# Mutating a minibinder against YciE

The target is the ferritin-like metal-binding protein YciE from Terriglobus.

Target sequence: MALKTVLLDELRDMYSAENQLVKALPKLAKGAKDKALKAAFQSHLEETKGQVLRLRSVFALLGEKPTGQHCNGMEGVIEEGADALEKDEEGASFDVGIVGAALRTEHYEIAGYEACIAMAQGLGERKIVSLLTANLREELAAAKKITKIGVPLIRRSSTEPEPEPKPKTGKEKYSAKKSKEDETKASRDL

Starting binder sequence: QQYEAIEFSADELRFAIREMREDLADGEASAEDRDDLEDNIAAAERMLAQAEANGGVYRYYFDRQ

Structure prediction before any mutation:
Amino acid sequence: MALKTVLLDELRDMYSAENQLVKALPKLAKGAKDKALKAAFQSHLEETKGQVLRLRSVFALLGEKPTGQHCNGMEGVIEEGADALEKDEEGASFDVGIVGAALRTEHYEIAGYEACIAMAQGLGERKIVSLLTANLREELAAAKKITKIGVPLIRRSSTEPEPEPKPKTGKEKYSAKKSKEDETKASRDL
Amino acid sequence: QQYEAIEFSADELRFAIREMREDLADGEASAEDRDDLEDNIAAAERMLAQAEANGGVYRYYFDRQ
Repeated sequence: MALKTVLLDELRDMYSAENQLVKALPKLAKGAKDKALKAAFQSHLEETKGQVLRLRSVFALLGEKPTGQHCNGMEGVIEEGADALEKDEEGASFDVGIVGAALRTEHYEIAGYEACIAMAQGLGERKIVSLLTANLREELAAAKKITKIGVPLIRRSSTEPEPEPKPKTGKEKYSAKKSKEDETKASRDL
Repeated sequence: QQYEAIEFSADELRFAIREMREDLADGEASAEDRDDLEDNIAAAERMLAQAEANGGVYRYYFDRQ
């Protein structure tokens, strides 16, 4: 059936996304400074491992092998999270950047599960809907927890003094004079 | 808000580990899928050890705060 094929393709994408996130969450936990934020990432890592097992059960209910299809969307969002870990922000502002990156990963997954649930409902696959809904509830709770942790971090960041900009070398101030290849990339990003 | 428990029985975890090991032994998994299987087996084995230490159930709570 065409709908089952579309659902299966989305599930393989989500399976890849979850497995990518299993690898990314330890890095976020290690790089975050705030204790509550670290604990939230560690906790969500355990949830994500369980979500992979639920996805495997969904494949079994469809009579399909539990194989992934590389999720380019999650890869891109995880790269944005890696960029947040490399920023030269100080104090609470560093963790605020990580909160933002983490929320994007959670909402990417929330959207994916909502779409898969709608398709599974259209197929009348009640057990699959139940399993996917359990994963969705965990993602919603994780996003809510991260948002709540972000509130005092944002408040603290807003009252911190701006860092003095002098540590950068004078010739390494932001330069728009990149090579031709870099200019081509920058114009394409418009 | 109420806490909801995530539960996996030791039997469910043993089945998942066996299934993943069979998939790995099949030899048809992609390189990415093989890497994921190895990670997931290791994770499920840790969950199983905790389940066996906790009356046969791995349990985790969410929906707090």

Nothing here is measured in a lab: the structures are computed, and each effect is judged from the predicted interface.

## 1. Asp23 to Tyr, Glu32 to Asp, Arg46 to Tyr

Binder Asp23 forms a salt bridge with target Arg56, Glu32 hydrogen-bonds to target Ser16 and His70, and Arg46 lies near the like charge of target Lys49. How does the starting design fare with all three mutated?

The result is a predicted loss, and the starting design remains the current lead. The variant cannot be placed reliably on the target, so its contacts are unknown. Removing the charge that pairs with target Arg56 may contribute, but no mutation is tested alone.

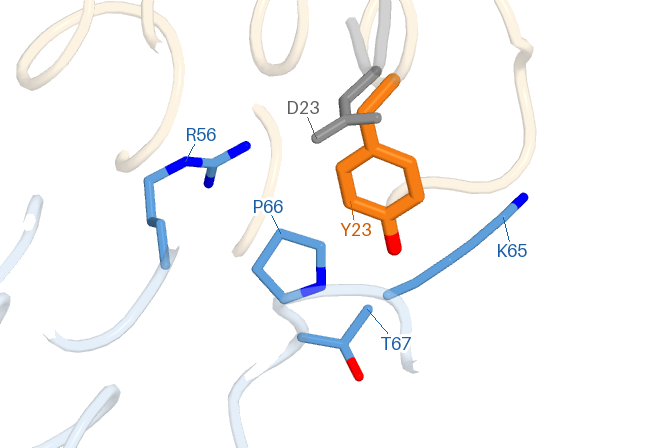
Asp23 to Tyr near target Arg56, Lys65, Pro66 and Thr67, with the old side chain gray, the new one orange and target residues blue. Here and below, any dashes link polar atoms that lie close in one sampled model; some don't hold up in repeat predictions, and the text doesn't count them.

## 2. Ala5 to Ser

Ala5, on the binder's first strand, has no lasting contact with the target. What does adding a hydroxyl do?

The predicted effect is neutral, and the mutation is not kept. Ser5 also lacks a steady partner, which probably explains why. Elsewhere, binder Ile6 gains contact with target Glu47, while Phe62 leaves target Arg137.

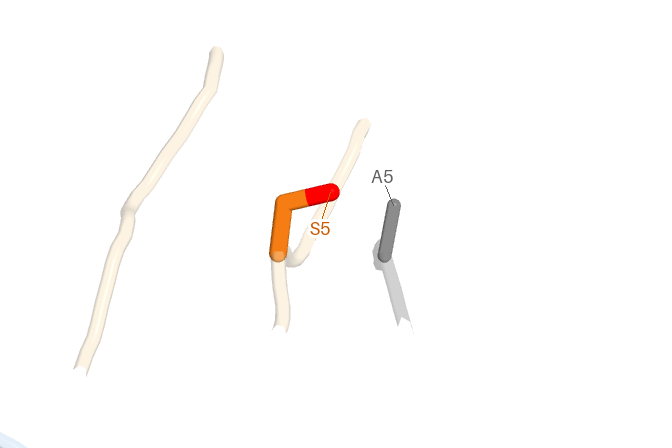
Ala5 to Ser, with no target residue near enough to draw.

## 3. Tyr60 to His

On the binder's second strand, Tyr60 hydrogen-bonds to target Ser43 and rests against target Glu47. How does histidine compare?

It brings a predicted gain, and this variant becomes the current lead. His60 hydrogen-bonds to both the side chain and backbone of target Ser43, and nestles against target Ser43, Glu46 and Glu47. The smaller ring, whose nitrogens can donate or accept hydrogen bonds, seems to suit this polar patch.

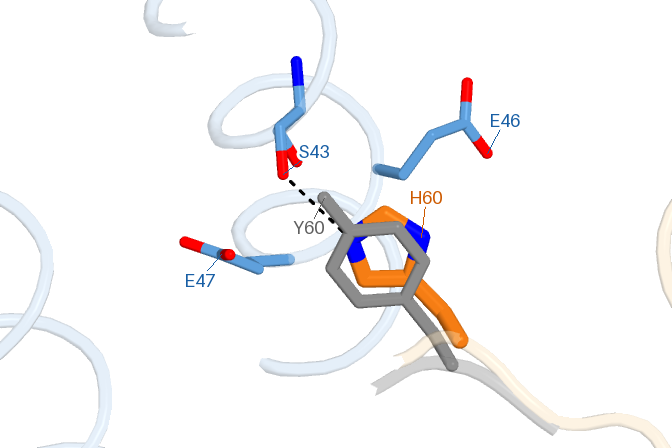
Tyr60 to His beside target Ser43, Glu46 and Glu47.

## 4. Glu28 to Ser, Ala43 to Val, Tyr58 to Phe

Glu28, in a binder loop, pairs with target Lys65. Ala43, on the second helix, sits against target Lys49, and Tyr58, on the second strand, grazes target Glu46. What follows from changing them together?

A large predicted loss follows, with no dependable model of the complex. The missing charge, crowding by a branched valine and the missing hydroxyl are all possible causes that this variant cannot separate.

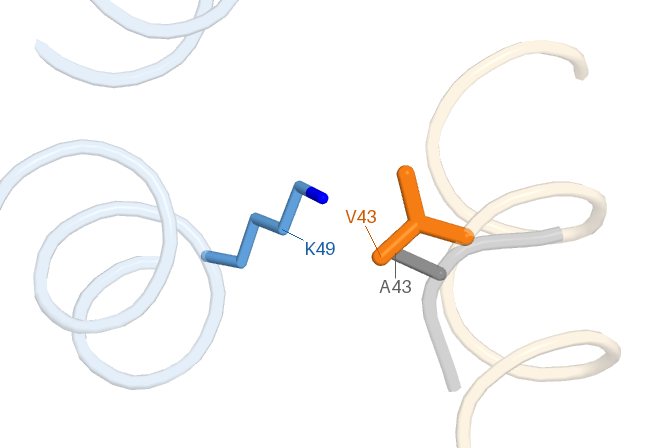
Ala43 to Val next to target Lys49.

## 5. Glu28 to Gln, Tyr61 to Gln, Phe62 to Tyr

Binder Glu28 bridges to target Lys65. On the second strand, Tyr61 brushes target Ser43 and Phe62 lies against target Glu138 and Ala141. Do these replacements help or hurt?

Their predicted effect is negative. None of the new residues holds a steady target contact, although binder Met47 gains one with target Lys49. Glutamine cannot form the salt bridge, and the hydroxyl of Tyr62 may fit poorly where the plain ring sat. Either could matter.

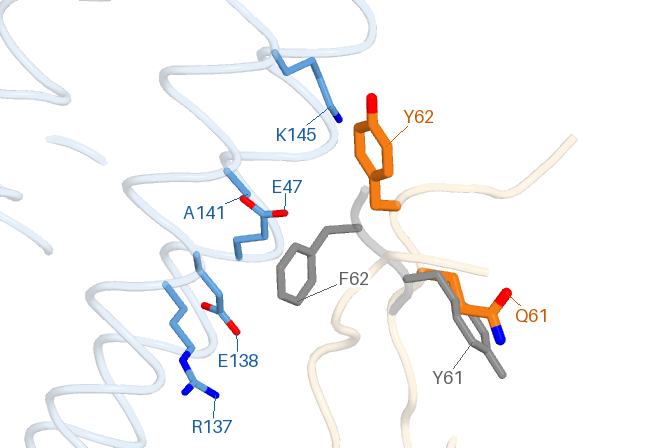
Phe62 to Tyr and Tyr61 to Gln, with target Glu47, Arg137, Glu138, Ala141 and Lys145.

## 6. Ile6 to Leu, Ala16 to Ser, Met20 to Ile

Ile6, on the binder's first strand, contacts target Glu47 and Glu138. In the first helix, Ala16 skims target Leu53 and Met20 leans on target Arg56. What comes of mutating this set?

The set gives a predicted gain and is carried into the current lead. Leu6 lies against target Gly50 and Glu138, while Ser16 and Ile20 keep their predecessors' contacts.

The binder's second helix also changes partners. Arg46 gains a salt bridge with target Glu46, Ala44 replaces Met47 against target Leu53, and Asn40 moves its hydrogen bond from target Asn19 to Tyr15. Leucine may better fill the space over the glycine, but the credit belongs to the mutations as a group.

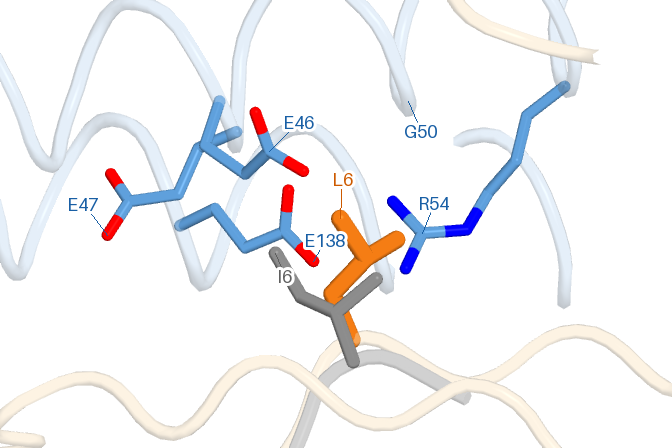
Ile6 to Leu among target Glu46, Glu47, Gly50, Arg54 and Glu138.

## 7. Glu4 to Ser, Glu32 to Ser, His60 to Met

Glu4, on the binder's first strand, pairs with target Arg137, Glu32 only just reaches target His70, and His60 now hydrogen-bonds to target Ser43 and Glu47. How does the design respond to two serines and a methionine?

The predicted effect is strongly negative. Neither serine engages the target. Met60 touches target Ser43 and Glu46 without hydrogen bonds, and binder Tyr58 loses its hold on target Glu46. This fits a need for polar bonding at position 60, though the lost salt bridge may share the blame.

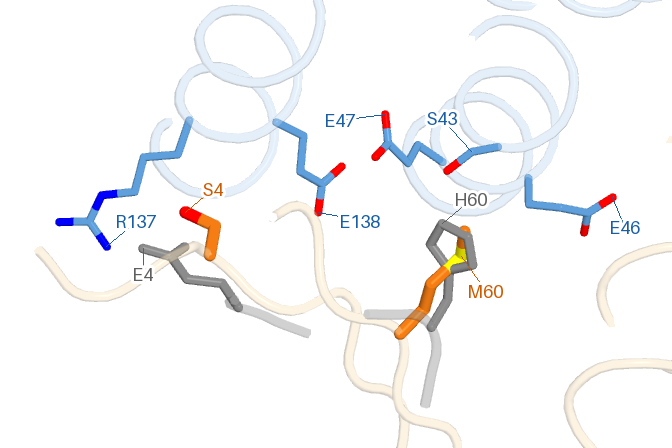
His60 to Met and Glu4 to Ser, with target Ser43, Glu46, Glu47, Arg137 and Glu138.

## 8. Glu4 to Arg, Ala44 to Pro, Arg46 to Gly

Binder Glu4 bridges to target Arg137. In the second helix, Ala44 contacts target Leu53 and Arg46 pairs with target Glu46. What happens when all three are exchanged?

There is a large predicted loss, and no trustworthy placement of the binder emerges. Proline and glycine both tend to destabilize helices, and Arg4 could repel target Arg137, so both fold and interface may suffer.

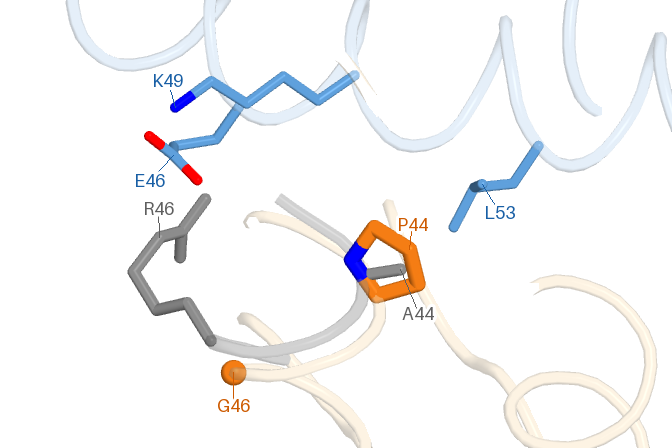
Ala44 to Pro and Arg46 to Gly near target Glu46, Lys49 and Leu53.

## 9. Glu12 to Phe

Glu12, in the binder's first helix, has no regular partner on the target. What does an aromatic ring do here?

It produces a predicted loss. Phe12 does reach target Leu53 and Ser57, but binder Phe62 comes away from target Ala141. The ring may alter how the binder sits, buying new packing at the expense of an existing fit.

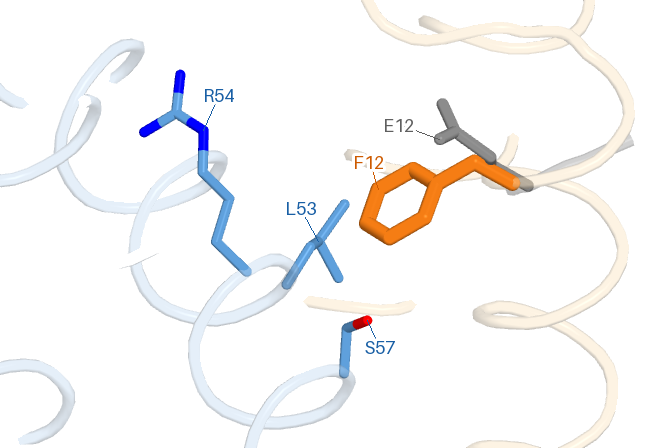
Glu12 to Phe beside target Leu53, Arg54 and Ser57.

## 10. Asp33 to Glu

Asp33, in the binder's second helix, touches target Thr67 and Gly68 in the starting design but has no stable contact in the current lead. Does lengthening it matter?

The predicted effect is positive, and Glu33 joins the current lead. It has no stable target contact either, and binder Asn40 loses its hydrogen bond to target Tyr15, so the contacts do not explain the gain. Glutamate's greater preference for helices is one possibility.

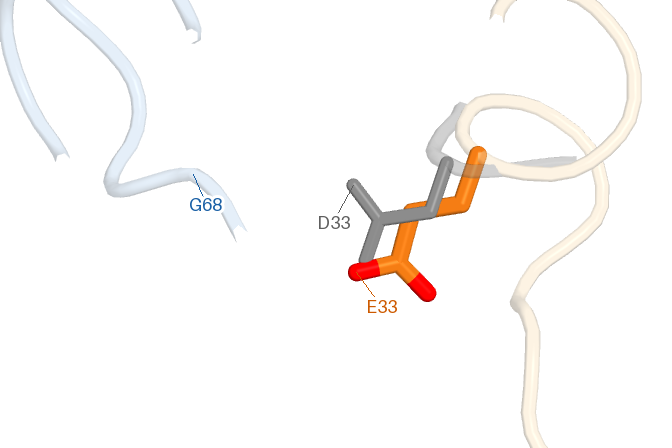
Asp33 to Glu near target Gly68.

## 11. Leu13 to Met

Leu13, in the binder's first helix, makes glancing contact with target Leu53. How does a longer, unbranched side chain fare?

The predicted loss is large. Met13 settles against target Leu53, while binder Phe8 loses that contact. Binder Leu6 shifts from target Gly50 to Arg54 and Ala134, and binder Tyr58 loses its hydrogen bond to target Glu46. Methionine appears to displace the first strand from its favored position.

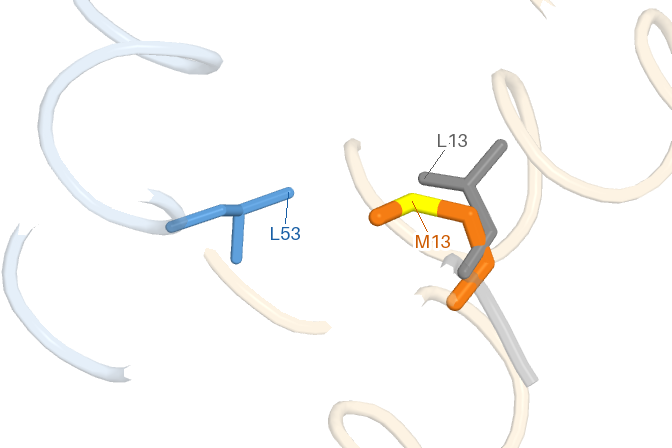
Leu13 to Met next to target Leu53.

## 12. Phe8 to Tyr, Asp23 to Glu, Asn40 to His

Phe8, on the binder's first strand, covers target Gly50, Leu53 and Arg54. Binder Asp23 pairs with target Arg56, and Asn40 lightly touches target Tyr15, Asn19, Val52 and Leu53. What does enlarging each one do?

Together they cause a large predicted loss. Glu23 keeps the salt bridge, and His40 contacts target Tyr15 and Val52 and hydrogen-bonds to target Asn19. However, Tyr8 retains only target Arg54, binder Leu6 leaves target Gly50, and binder Asp26 parts from target Lys65. A hydroxyl may be unwelcome on this nonpolar patch, though its effect is not isolated.

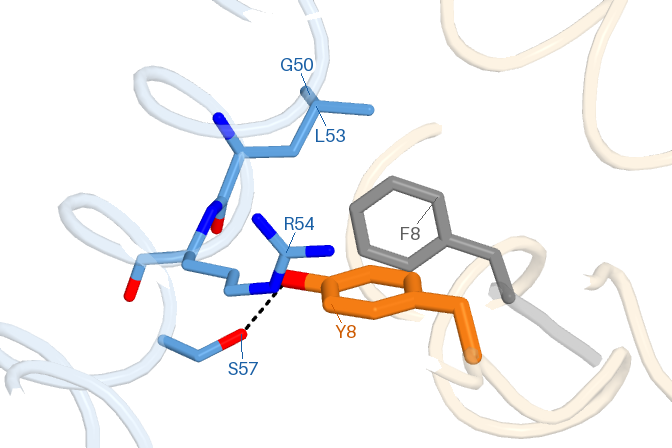
Phe8 to Tyr with target Gly50, Leu53, Arg54 and Ser57.

## 13. Asp36 to Glu

In the binder's second helix, Asp36 rests on target Asn19 and forms a salt bridge with target Lys23. What is the effect of the same charge on a longer side chain?

The predicted effect is sharply negative. Glu36 still touches target Asn19, but the salt bridge is gone. The extra methylene probably carries the carboxylate out of position, suggesting that the charge must be placed precisely.

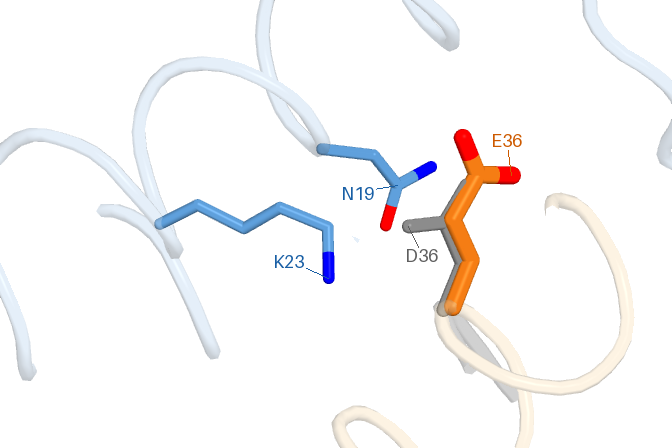
Asp36 to Glu beside target Asn19 and Lys23.

## 14. Asp39 to Ser

One turn along that helix, binder Asp39 also pairs with target Lys23. How does a small, neutral residue compare?

Serine gives a predicted loss. It merely grazes target Val22, and binder Asp35 loses its own bridge to target Lys23. The acidic residues around this lysine seem to work as a cluster.

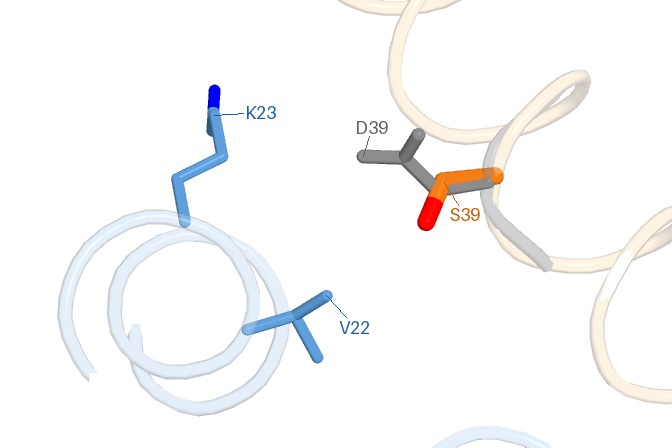
Asp39 to Ser near target Val22 and Lys23.

## 15. Asp36 to Asn, Ala44 to Ser, Phe62 to Leu

Binder Asp36 meets target Asn19 and Lys23, Ala44 sits on target Leu53, and Phe62 spans target Glu47, Glu138 and Ala141. Where do these mutations take the design?

They lead to a large predicted loss. Asn36 trades the salt bridge to target Lys23 for a hydrogen bond, Ser44 scarcely reaches target Leu53, and Leu62 misses target Ala141. The missing bridge echoes variant 13, but reduced packing could also contribute.

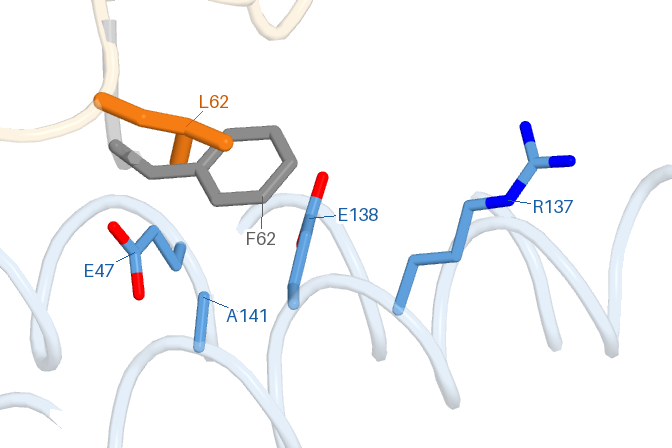
Phe62 to Leu among target Glu47, Arg137, Glu138 and Ala141.

## 16. Arg46 to Lys

Binder Arg46 forms a salt bridge with target Glu46 while lying close to target Lys49. What changes with a different positive side chain?

The predicted effect is negative. Lys46 hardly touches target Glu46, and binder Tyr58 loses both its hydrogen bond and its packing there. Arginine's broad guanidinium group may hold the glutamate where the tyrosine can also engage it.

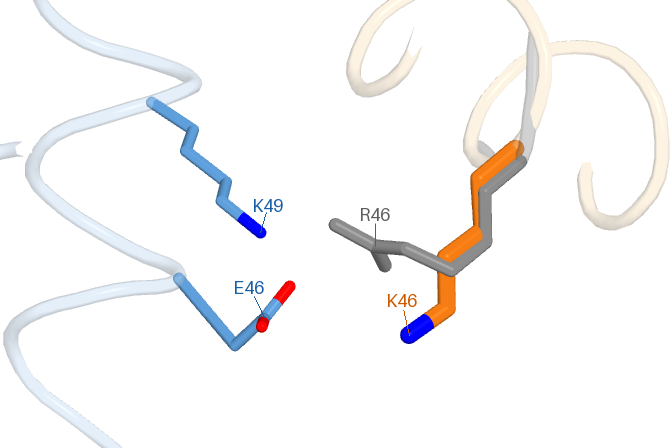
Arg46 to Lys beside target Glu46 and Lys49.

## 17. Phe8 to Tyr, Leu37 to Gln, Phe62 to Leu

Binder Phe8 lies over target Gly50, Leu53 and Arg54. Leu37, in the binder's second helix, brushes target Arg56, and Phe62 contacts target Glu47, Glu138 and Ala141. How does this combination fare?

It ends in a large predicted loss. Tyr8 and binder Leu6 both lack contact with target Gly50, Gln37 has no steady partner, and Leu62 rests on target Arg137 and Glu138. Binder Asp26 also loses its bridge to target Lys65. Tyr8 and Leu62 each recur in losing variants, which casts suspicion on both, but neither is tested alone.

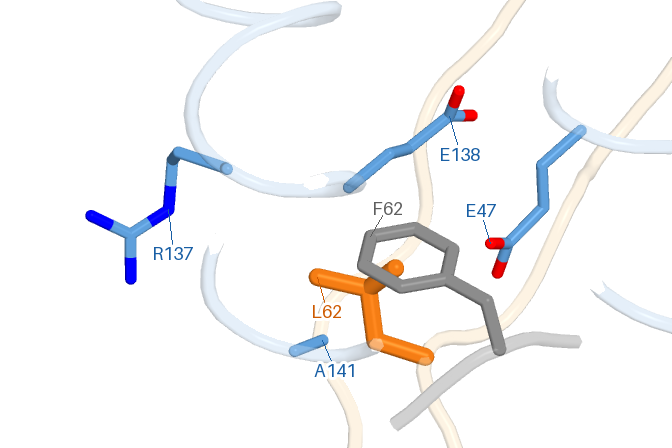
Phe62 to Leu with target Glu47, Arg137, Glu138 and Ala141.

## The best design and what the target wants

Variant 10 is the best overall, carrying Ile6 to Leu, Ala16 to Ser, Met20 to Ile, Asp33 to Glu and Tyr60 to His. It shows a large predicted gain over the start, and its interface is modelled with confidence.

Final binder sequence: QQYEALEFSADELRFSIREIREDLADGEASAEERDDLEDNIAAAERMLAQAEANGGVYRHYFDRQ

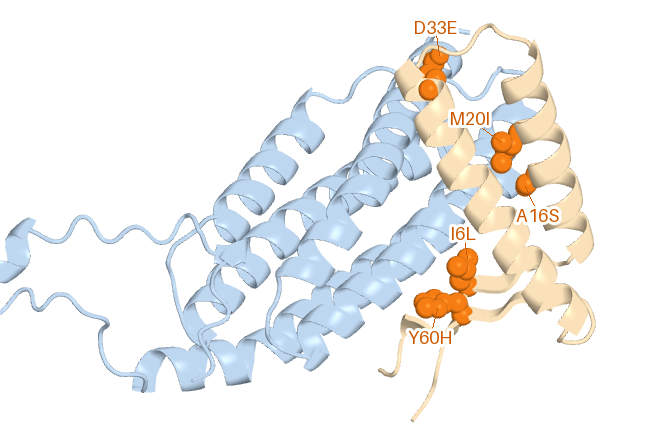
The final complex, with the target pale blue, the binder pale orange and side chains that differ from the start as orange spheres.

On the binder's strands, the predictions favor nonpolar side chains at positions 6, 8 and 62: Leu6 and Phe8 over the patch around target Gly50, and Phe62 against target Glu138 and Ala141. At position 60 they favor a compact, hydrogen-bonding histidine facing target Ser43 and Glu47.

On the helices, they favor well-placed charges. Binder Asp35, Asp36 and Asp39 surround target Lys23, and binder Arg46 shares target Glu46 with Tyr58. Single mutations support aspartate at 36 and 39 and arginine at 46. Evidence is less direct for binder Asp23 and Asp26, which pair with target Arg56 and Lys65, and for small residues at 43 and 44.

The predictions argue against lengthening binder Asp36, neutralizing the acidic cluster, or crowding target Leu53 from positions 12 and 13. Combined mutations also suggest avoiding hydroxyls on binder Phe8 and Phe62, leucine at 62, and helix breakers in the second helix. In these models, an added contact often fails to repay the disturbance of an existing one.